Scientist: The target is a putative transcriptional regulator from Bdellovibrio: MSDTSQLKTVQDESSDSQKGKKRDRSASEERLIAAGIEIFSKHGYDGSTTKLIAKKADVNESLIGRYFDGKEGLLLTIVERFIEEMRNEELEYPPQETLADELVKYVEFKVAKSHERDCLGKIIICQCLTDNKFRKKALERIPMFADPKLVARMARFQQQGQIKDNITSDEIAEEIETYLHGAFLFDLILSETPEEEVVKSARRFIGHYTAGITKP

The starting design is a 65-residue minibinder: MLTNEEFFRRIMLFQAKRVERMLKREGDEELLKEVEKAIEKFEKGGDDAAQELLAFIYDYYKSRR

Folding the sequences together gives this model.
Amino acid sequence: MSDTSQLKTVQDESSDSQKGKKRDRSASEERLIAAGIEIFSKHGYDGSTTKLIAKKADVNESLIGRYFDGKEGLLLTIVERFIEEMRNEELEYPPQETLADELVKYVEFKVAKSHERDCLGKIIICQCLTDNKFRKKALERIPMFADPKLVARMARFQQQGQIKDNITSDEIAEEIETYLHGAFLFDLILSETPEEEVVKSARRFIGHYTAGITKP
Amino acid sequence: MLTNEEFFRRIMLFQAKRVERMLKREGDEELLKEVEKAIEKFEKGGDDAAQELLAFIYDYYKSRR
């Protein structure tokens, strides 16, 4: 009798989230992030409420305020996560023989990976259009500097003597990232230009750009 | 290294110049003058100028098929 009663209590405690308070908070944060991605994507920023997000996540609405400082902080956390994920991804293609081919492969890889993030791009653009305070906060939190993996790949071409002496690997990566941000946000996401056409336009840009910075 | 703000400005100007070229090819003189004015205001700075230029670029791409 007594052991069965205590086992039920332990099961109820396990079922009622008595396990690891730190793990429970982390799990609730992850559920809120996942729910935020879905709800923002479906309803837009203004059409999404903390109540709707919390319901989707199956957690208490007050946790959004507590964990993220509200809907705005949740959106910024989501975007930060996506950017970190992109920067942590290995460049899953072999080194190329020419700078131009290397940069085209980089763009092809990033465009192929962007499909999962189209909804966030629309949300960020719309929010930046309507809220200068949001735009400034986004610029403070979201890294925009060049992908270190791309910079590292450019160093090989400099060591091989393919690149003129008046430009650095960082500068090349910055130019490519500037192009890619524009192509991603405006061509791919807003205009819904097919990926093949985005890559085709990128090949033309890269061809002209690299012709100006490579040694014959 | 560029700061995030400097990077944002480069992206905005790069994209605005691209829209300018497309408007020239389309022959839309009225919108071309408008984007040129928006670029000038943006280069002088200010939060409102940045928002106005972003809105122009957004509207341009949204209006395309």

What does the site look like?

Colleague: It is mostly helical. Binder helix 1 runs from the target's Leu139 to Phe145 stretch past its acidic Glu174 and Glu175. Helix 3 covers the target's Leu129, Phe186 and Leu190. Every structure here is a model, and every binding outcome a prediction drawn from it. Positions up to 65 are the binder's, and higher numbers the target's.

Scientist: What about phenylalanine 7 to leucine with arginine 10 to isoleucine? Phe7 rests on Met144 and Phe145, and Arg10 pairs with Glu174 and Glu175.

Colleague: Predicted affinity decreases sharply, and no reliable pose emerges. Isoleucine cannot pair with acids, which may contribute.

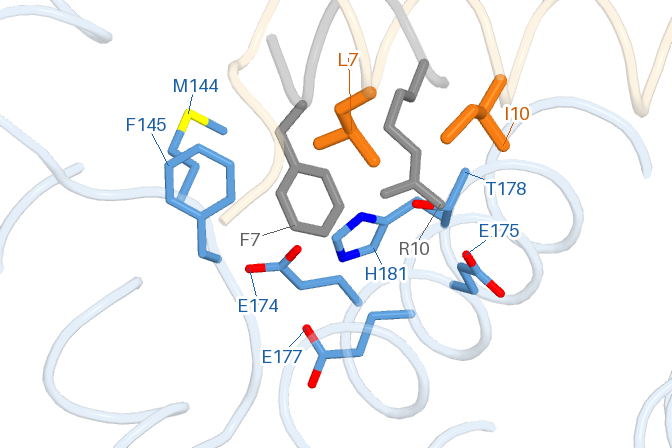
Phenylalanine 7 to leucine and arginine 10 to isoleucine near Phe145 and Glu175, with old side chains gray, new ones orange and target residues blue. Dashes in these pictures mark polar contacts in a single prediction; the description keeps to bonds found in a majority of the models.

Scientist: And tyrosine 58 to valine with tyrosine 61 to phenylalanine? Tyr58 touches Ile125, Cys126, Leu129 and Leu190; Tyr61 touches Phe186 and Leu190.

Colleague: This is far superior by the score and becomes the best design so far. Val58 keeps Leu129 and Leu190, while Phe61 keeps both neighbors and gains a backbone hydrogen bond to Ser191. Shedding hydroxyls may suit this greasy patch.

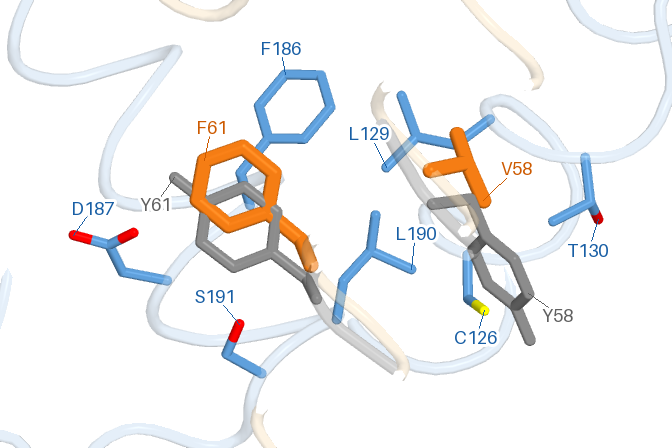
Tyrosine 58 to valine and tyrosine 61 to phenylalanine beside Leu129, Phe186 and Leu190.

Scientist: From there, phenylalanine 14 to valine, valine 58 to alanine and arginine 65 to leucine? Phe14 meets Tyr179 and Phe205, Val58 the two leucines, and Arg65 pairs with Glu192.

Colleague: It scores far below the best design so far, with no dependable placement. Less packing and a lost salt bridge could both matter.

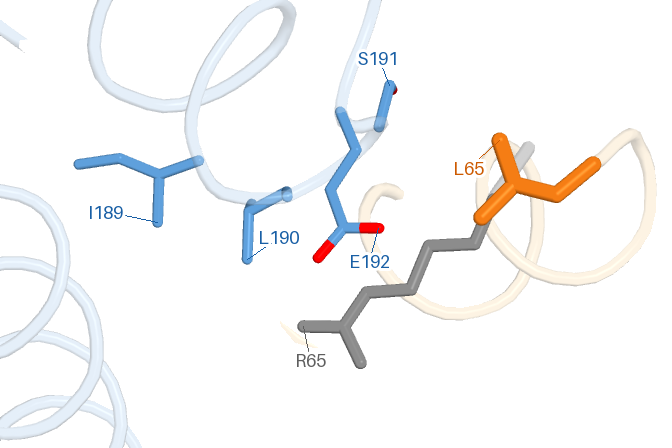
Arginine 65 to leucine near Ser191 and Glu192.

Scientist: Take asparagine 4 to phenylalanine, phenylalanine 8 to isoleucine, arginine 10 to glutamine and isoleucine 11 to serine. Asn4 hydrogen-bonds to the backbone of Leu139, Ile142 and Met144. Phe8 touches Leu139, Arg10 the glutamates, and Ile11 Thr178 and His181.

Colleague: The predicted effect is strongly negative, and the pose is uncertain. Phenylalanine cannot make the asparagine's hydrogen bonds, one of several possible causes.

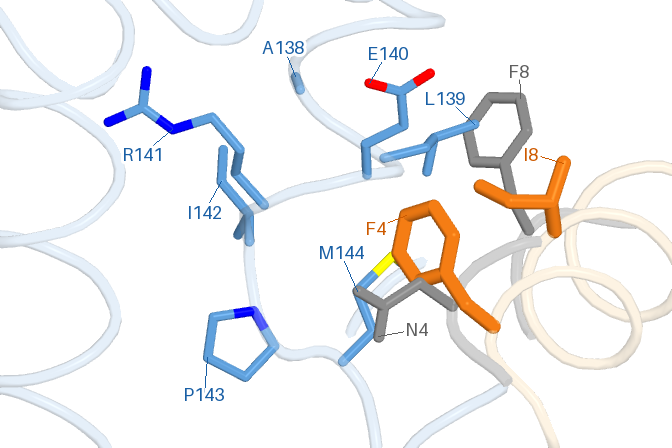
Asparagine 4 to phenylalanine and phenylalanine 8 to isoleucine near Leu139 and Met144, overlaid on the earlier pose.

Scientist: How about glutamine 15 to asparagine, isoleucine 57 to leucine and arginine 65 to lysine? The first two touch Phe186, and Arg65 pairs with Glu192.

Colleague: Predicted affinity increases, and all three carry forward. Those contacts persist, though Lys65 sits near the like-charged Lys122. The contacts don't explain the gain.

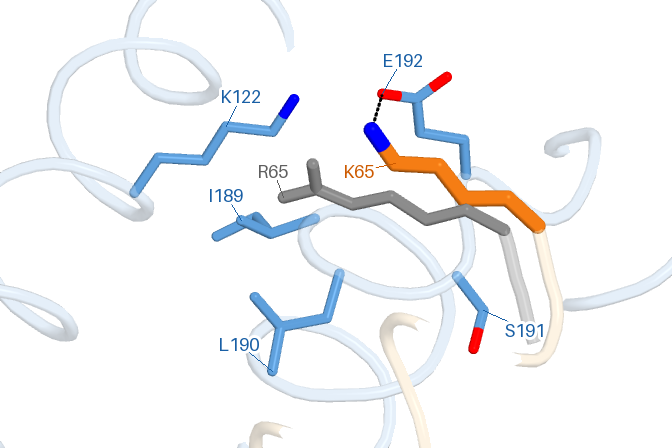
Arginine 65 to lysine near Lys122 and Glu192.

Scientist: Consider phenylalanine 7 to leucine, phenylalanine 8 to tyrosine, arginine 10 to glutamine and glutamine 51 to glutamate. Both rings touch Met144, Arg10 holds the glutamates, and Gln51 bonds to Leu129's backbone.

Colleague: It is far inferior by the score and finds no convincing pose. Arg10 is again gone, and glutamate cannot donate Gln51's hydrogen bond; either might contribute.

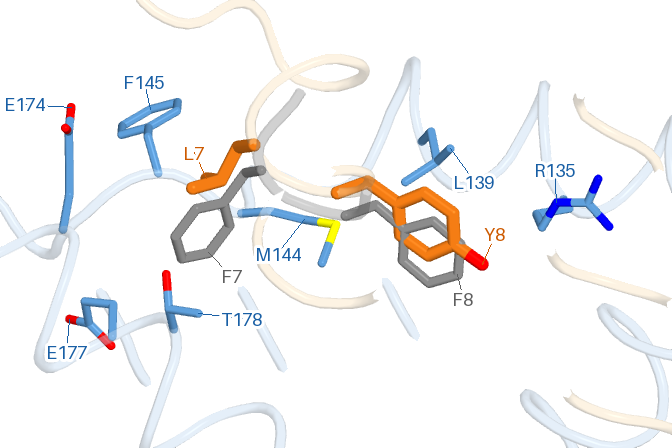
Phenylalanine 7 to leucine and phenylalanine 8 to tyrosine near Leu139 and Phe145, overlaid on the earlier pose.

Scientist: What if we revert valine 58 to tyrosine and lysine 65 to arginine? Val58 touches Leu129 and Leu190, and Lys65 pairs with Glu192.

Colleague: It scores about level, so neither edit is kept. Tyr58 regains Ile125 and Cys126, and Arg65 keeps the salt bridge. This suggests the earlier gains came more from Phe61, and from Asn15 or Leu57.

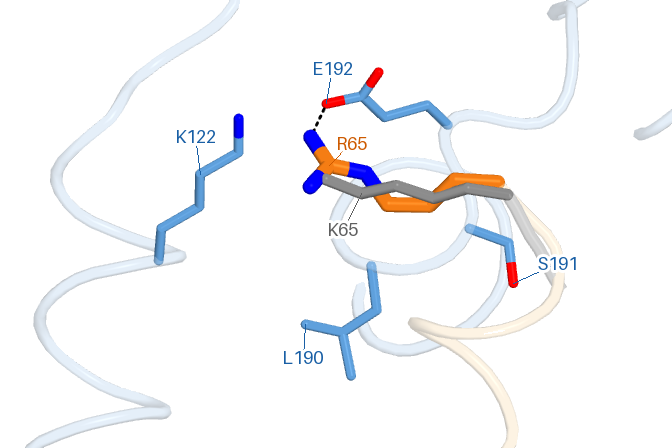
Lysine 65 to arginine beside Lys122 and Glu192.

Scientist: Then methionine 1 to glutamate, asparagine 4 to lysine, phenylalanine 7 to asparagine and leucine 57 to tyrosine? Met1 grazes Glu174, Asn4 grips the target backbone, Phe7 lies on Phe145, and Leu57 on Phe186.

Colleague: These are predicted to impair binding severely, leaving no settled pose. Losing Asn4's hydrogen bonds is one plausible cause.

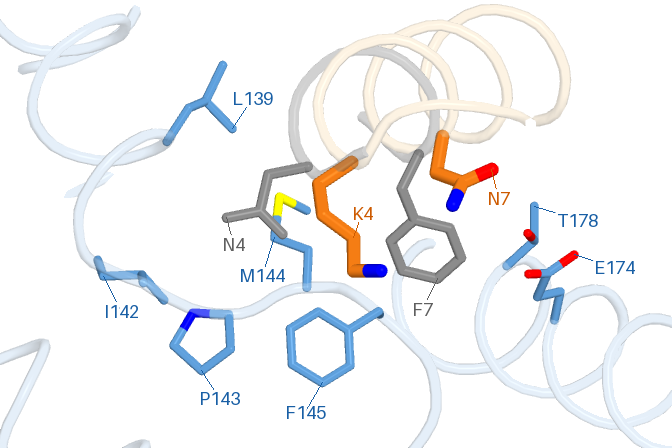
Asparagine 4 to lysine and phenylalanine 7 to asparagine near Met144 and Phe145, overlaid on the earlier pose.

Scientist: And phenylalanine 14 to leucine with phenylalanine 61 to glutamate? Phe14 contacts Tyr179 and Phe205; Phe61 contacts Phe186 and Leu190.

Colleague: Predicted affinity decreases steeply, with no trustworthy pose. A charge at 61 probably suits those nonpolar neighbors poorly.

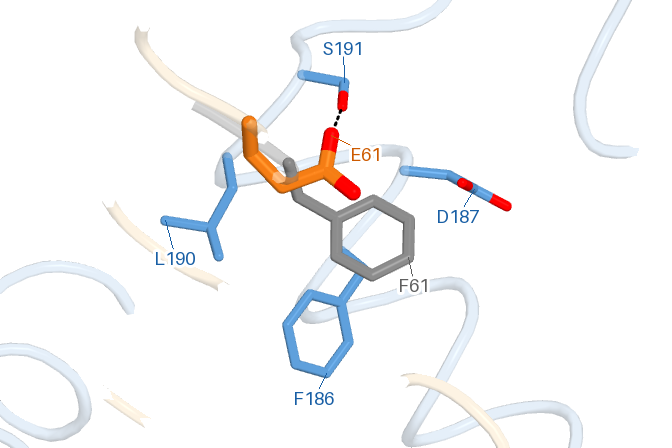
Phenylalanine 61 to glutamate near Phe186 and Leu190.

Scientist: What of arginine 10 to tyrosine, isoleucine 11 to methionine and leucine 54 to phenylalanine? Arg10 bridges the glutamates, Ile11 touches Thr178 and His181, and Leu54 touches Cys128 and Leu129.

Colleague: The variant scores far below the best design so far. Tyr10 only brushes Thr178, Met11 shifts toward Gly182 and Leu185, and Phe54 adds Ile125. The lost salt bridges likely outweigh any added packing.

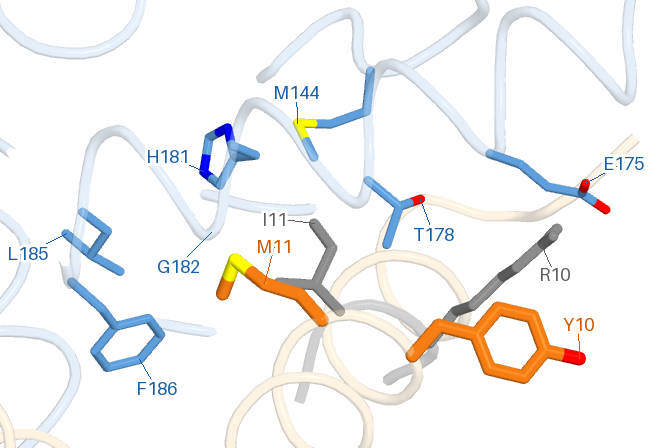
Arginine 10 to tyrosine and isoleucine 11 to methionine near Glu175, Thr178 and His181.

Scientist: Suppose asparagine 15 to glutamine, arginine 18 to histidine and aspartate 47 to isoleucine. Asn15 touches Phe186, Arg18 pairs with Asp187, and Asp47 with Lys136.

Colleague: The predicted effect is negative. Gln15 adds Gly182, His18 has no lasting contact, and Ile47 lies against Lys136 and Leu139. The broken salt bridges may be the cost, although Asp48 now pairs with Lys136.

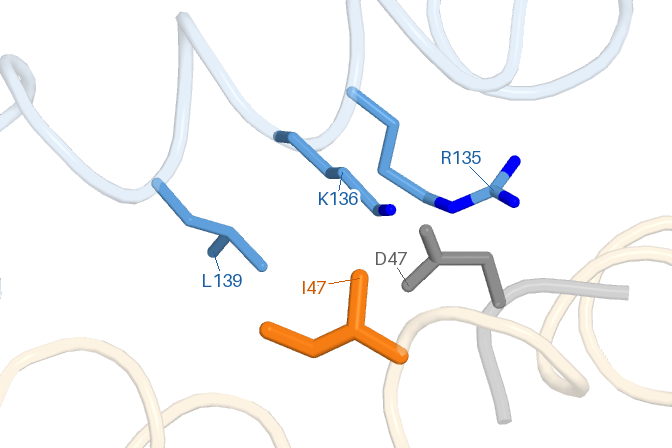
Aspartate 47 to isoleucine near Lys136 and Leu139, with the old binder overlaid on the new pose.

Scientist: How do phenylalanine 14 to threonine and lysine 62 to arginine fare? Phe14 sits on Tyr179 and Phe205, and Lys62 on Leu190.

Colleague: Predicted affinity is essentially unchanged, and neither is adopted. Both new side chains only skim the target, while Gln51 gains hydrogen bonds to Cys128's backbone and Arg135. The ring at 14 seems dispensable, so the other edits may explain the earlier losses involving it.

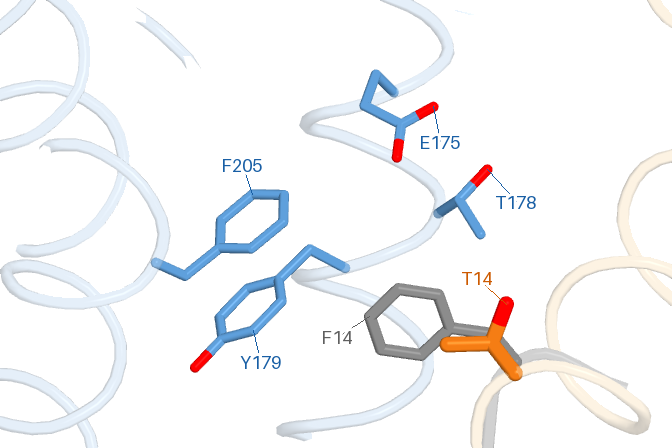
Phenylalanine 14 to threonine near Thr178, Tyr179 and Phe205.

Scientist: Try phenylalanine 8 to tryptophan, isoleucine 11 to valine, leucine 54 to isoleucine and phenylalanine 61 to leucine. Their contacts include Leu139 and Met144, His181, Cys128, and Leu190, respectively.

Colleague: This is far inferior by the score. Val11 keeps its contacts, but Trp8 trades Leu139 and Met144 for Leu185, Ile54 trades Cys128 for Phe186, and Leu61 loses Leu190 and Ser191. Arg10 also releases Glu175, so several losses probably add up.

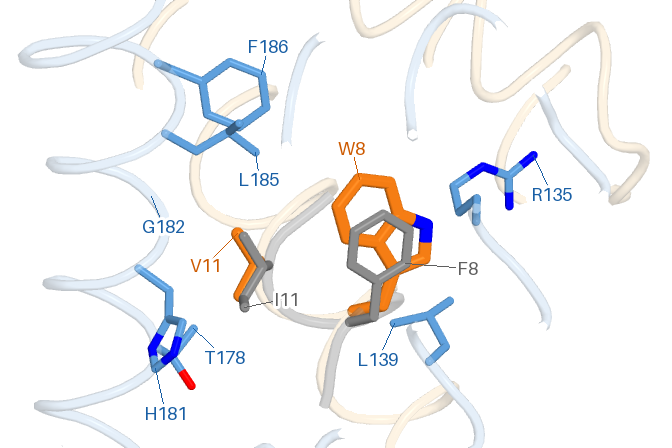
Phenylalanine 8 to tryptophan and isoleucine 11 to valine near Arg135, His181 and Leu185.

Scientist: And leucine 2 to tryptophan, phenylalanine 7 to leucine and isoleucine 11 to leucine? Leu2 touches Glu174, Phe7 Met144 and Phe145, and Ile11 Thr178 and His181.

Colleague: They are predicted to impair binding. Trp2 adds Glu175 and Leu7 keeps its packing, but Leu11 loses Thr178 and Arg10 loses Glu175, which may explain the drop.

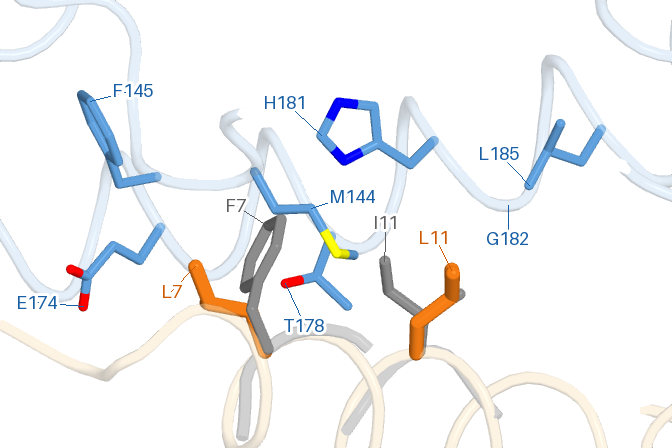
Phenylalanine 7 to leucine and isoleucine 11 to leucine near Phe145, Thr178 and His181.

Scientist: What about asparagine 4 to leucine, glutamine 51 to isoleucine, valine 58 to phenylalanine and phenylalanine 61 to tyrosine? Asn4 and Gln51 bond to the target backbone, and the other two touch Leu190.

Colleague: Predicted affinity decreases greatly, and the placement is unresolved. Leucine and isoleucine side chains cannot hydrogen-bond, a likely factor.

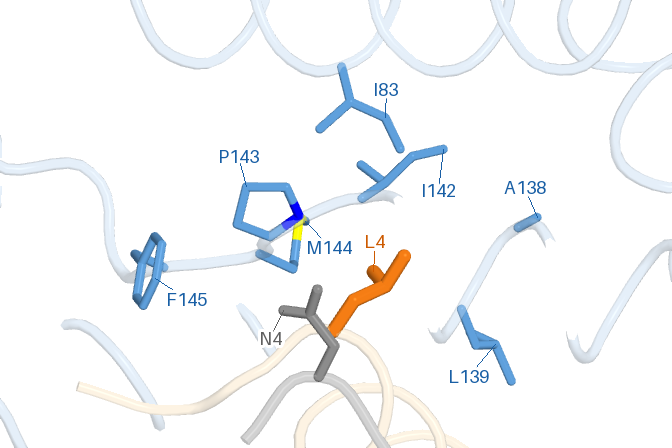
Asparagine 4 to leucine beside Leu139, Ile142 and Met144.

Scientist: Consider phenylalanine 7 to arginine, isoleucine 11 to valine, methionine 12 to leucine and leucine 54 to phenylalanine. Phe7 touches Met144 and Phe145, Ile11 Thr178 and His181, Met12 nothing steadily, and Leu54 Cys128 and Leu129.

Colleague: The predicted effect is positive, making this the best design so far. Arg7 keeps the packing and pairs with Glu174, Val11 holds its contacts, Leu12 grazes Phe186, and Phe54 adds Ile125 and Phe186. The new salt bridge and fuller packing plausibly help, though Val11 and Phe54 also appeared in losing variants.

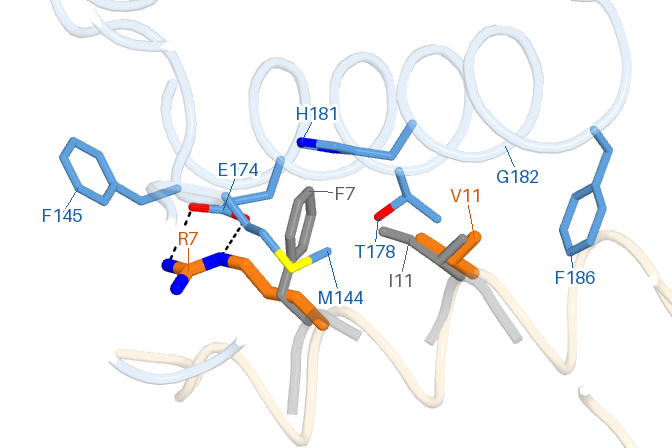
Phenylalanine 7 to arginine and isoleucine 11 to valine near Phe145, Glu174 and Thr178.

Scientist: And asparagine 4 to aspartate, arginine 18 to leucine, aspartate 47 to serine and phenylalanine 61 to tyrosine? Asn4 bonds to the backbone of Leu139 and Ile142, Arg18 pairs with Asp187, Asp47 with Lys136, and Phe61 touches Phe186.

Colleague: It scores far below the best design so far, without a credible pose. Aspartate lacks asparagine's hydrogen-bond donor, and both salt bridges are forfeited, so the blame may be shared.

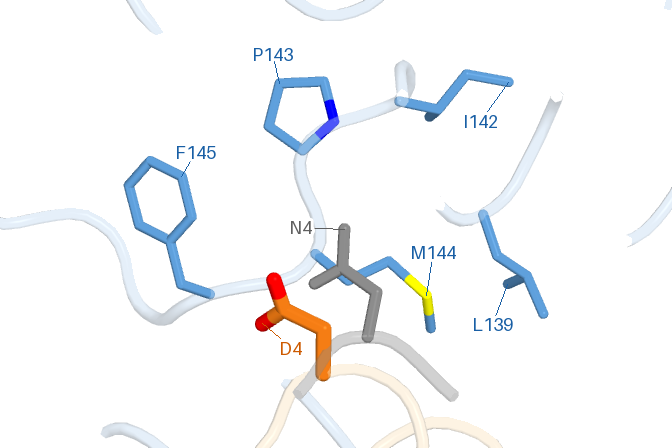
Asparagine 4 to aspartate near Leu139 and Ile142, overlaid on the earlier pose.

Scientist: Which design is best overall?

Colleague: The one that adds Arg7, Val11, Leu12 and Phe54 to Asn15, Leu57, Val58, Phe61 and Lys65. It scores far above the start, with a confidently modeled interface: MLTNEERFRRVLLFNAKRVERMLKREGDEELLKEVEKAIEKFEKGGDDAAQELFAFLVDYFKSRK

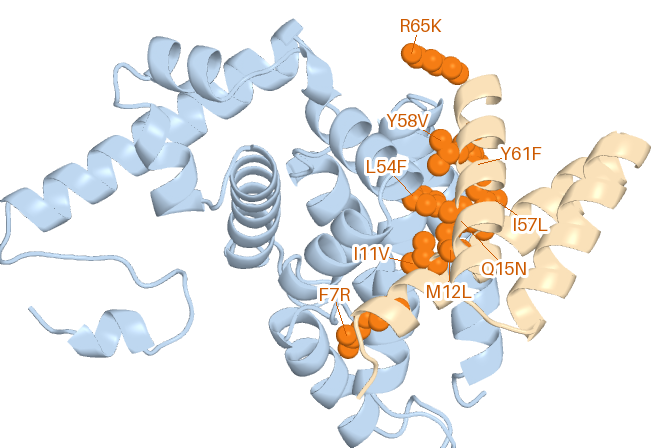
The final complex, with the target pale blue, the binder pale orange and side chains changed from the start as orange spheres.

Scientist: So what does this target want?

Colleague: On helix 1, the predictions favor Asn4 for hydrogen bonds to the target backbone, and arginines at 7, 10 and 18 facing Glu174, Glu175 and Asp187. They also favor Phe8 against Leu139 and valine or isoleucine at 11 against Thr178 and His181. Helix 3 does best with nonpolar packing from Phe54, Leu57 and Phe61 around Leu129 and Phe186, supported by Asp47 at Lys136 and Gln51 at Leu129's backbone. A positive residue at 65 suits Glu192, while 14 and 58 allow some variety.

Avoid replacing Asn4, Arg10 or Phe61, or removing the charge at 18 or 47. Every variant that did so scores lower, though always with other edits alongside.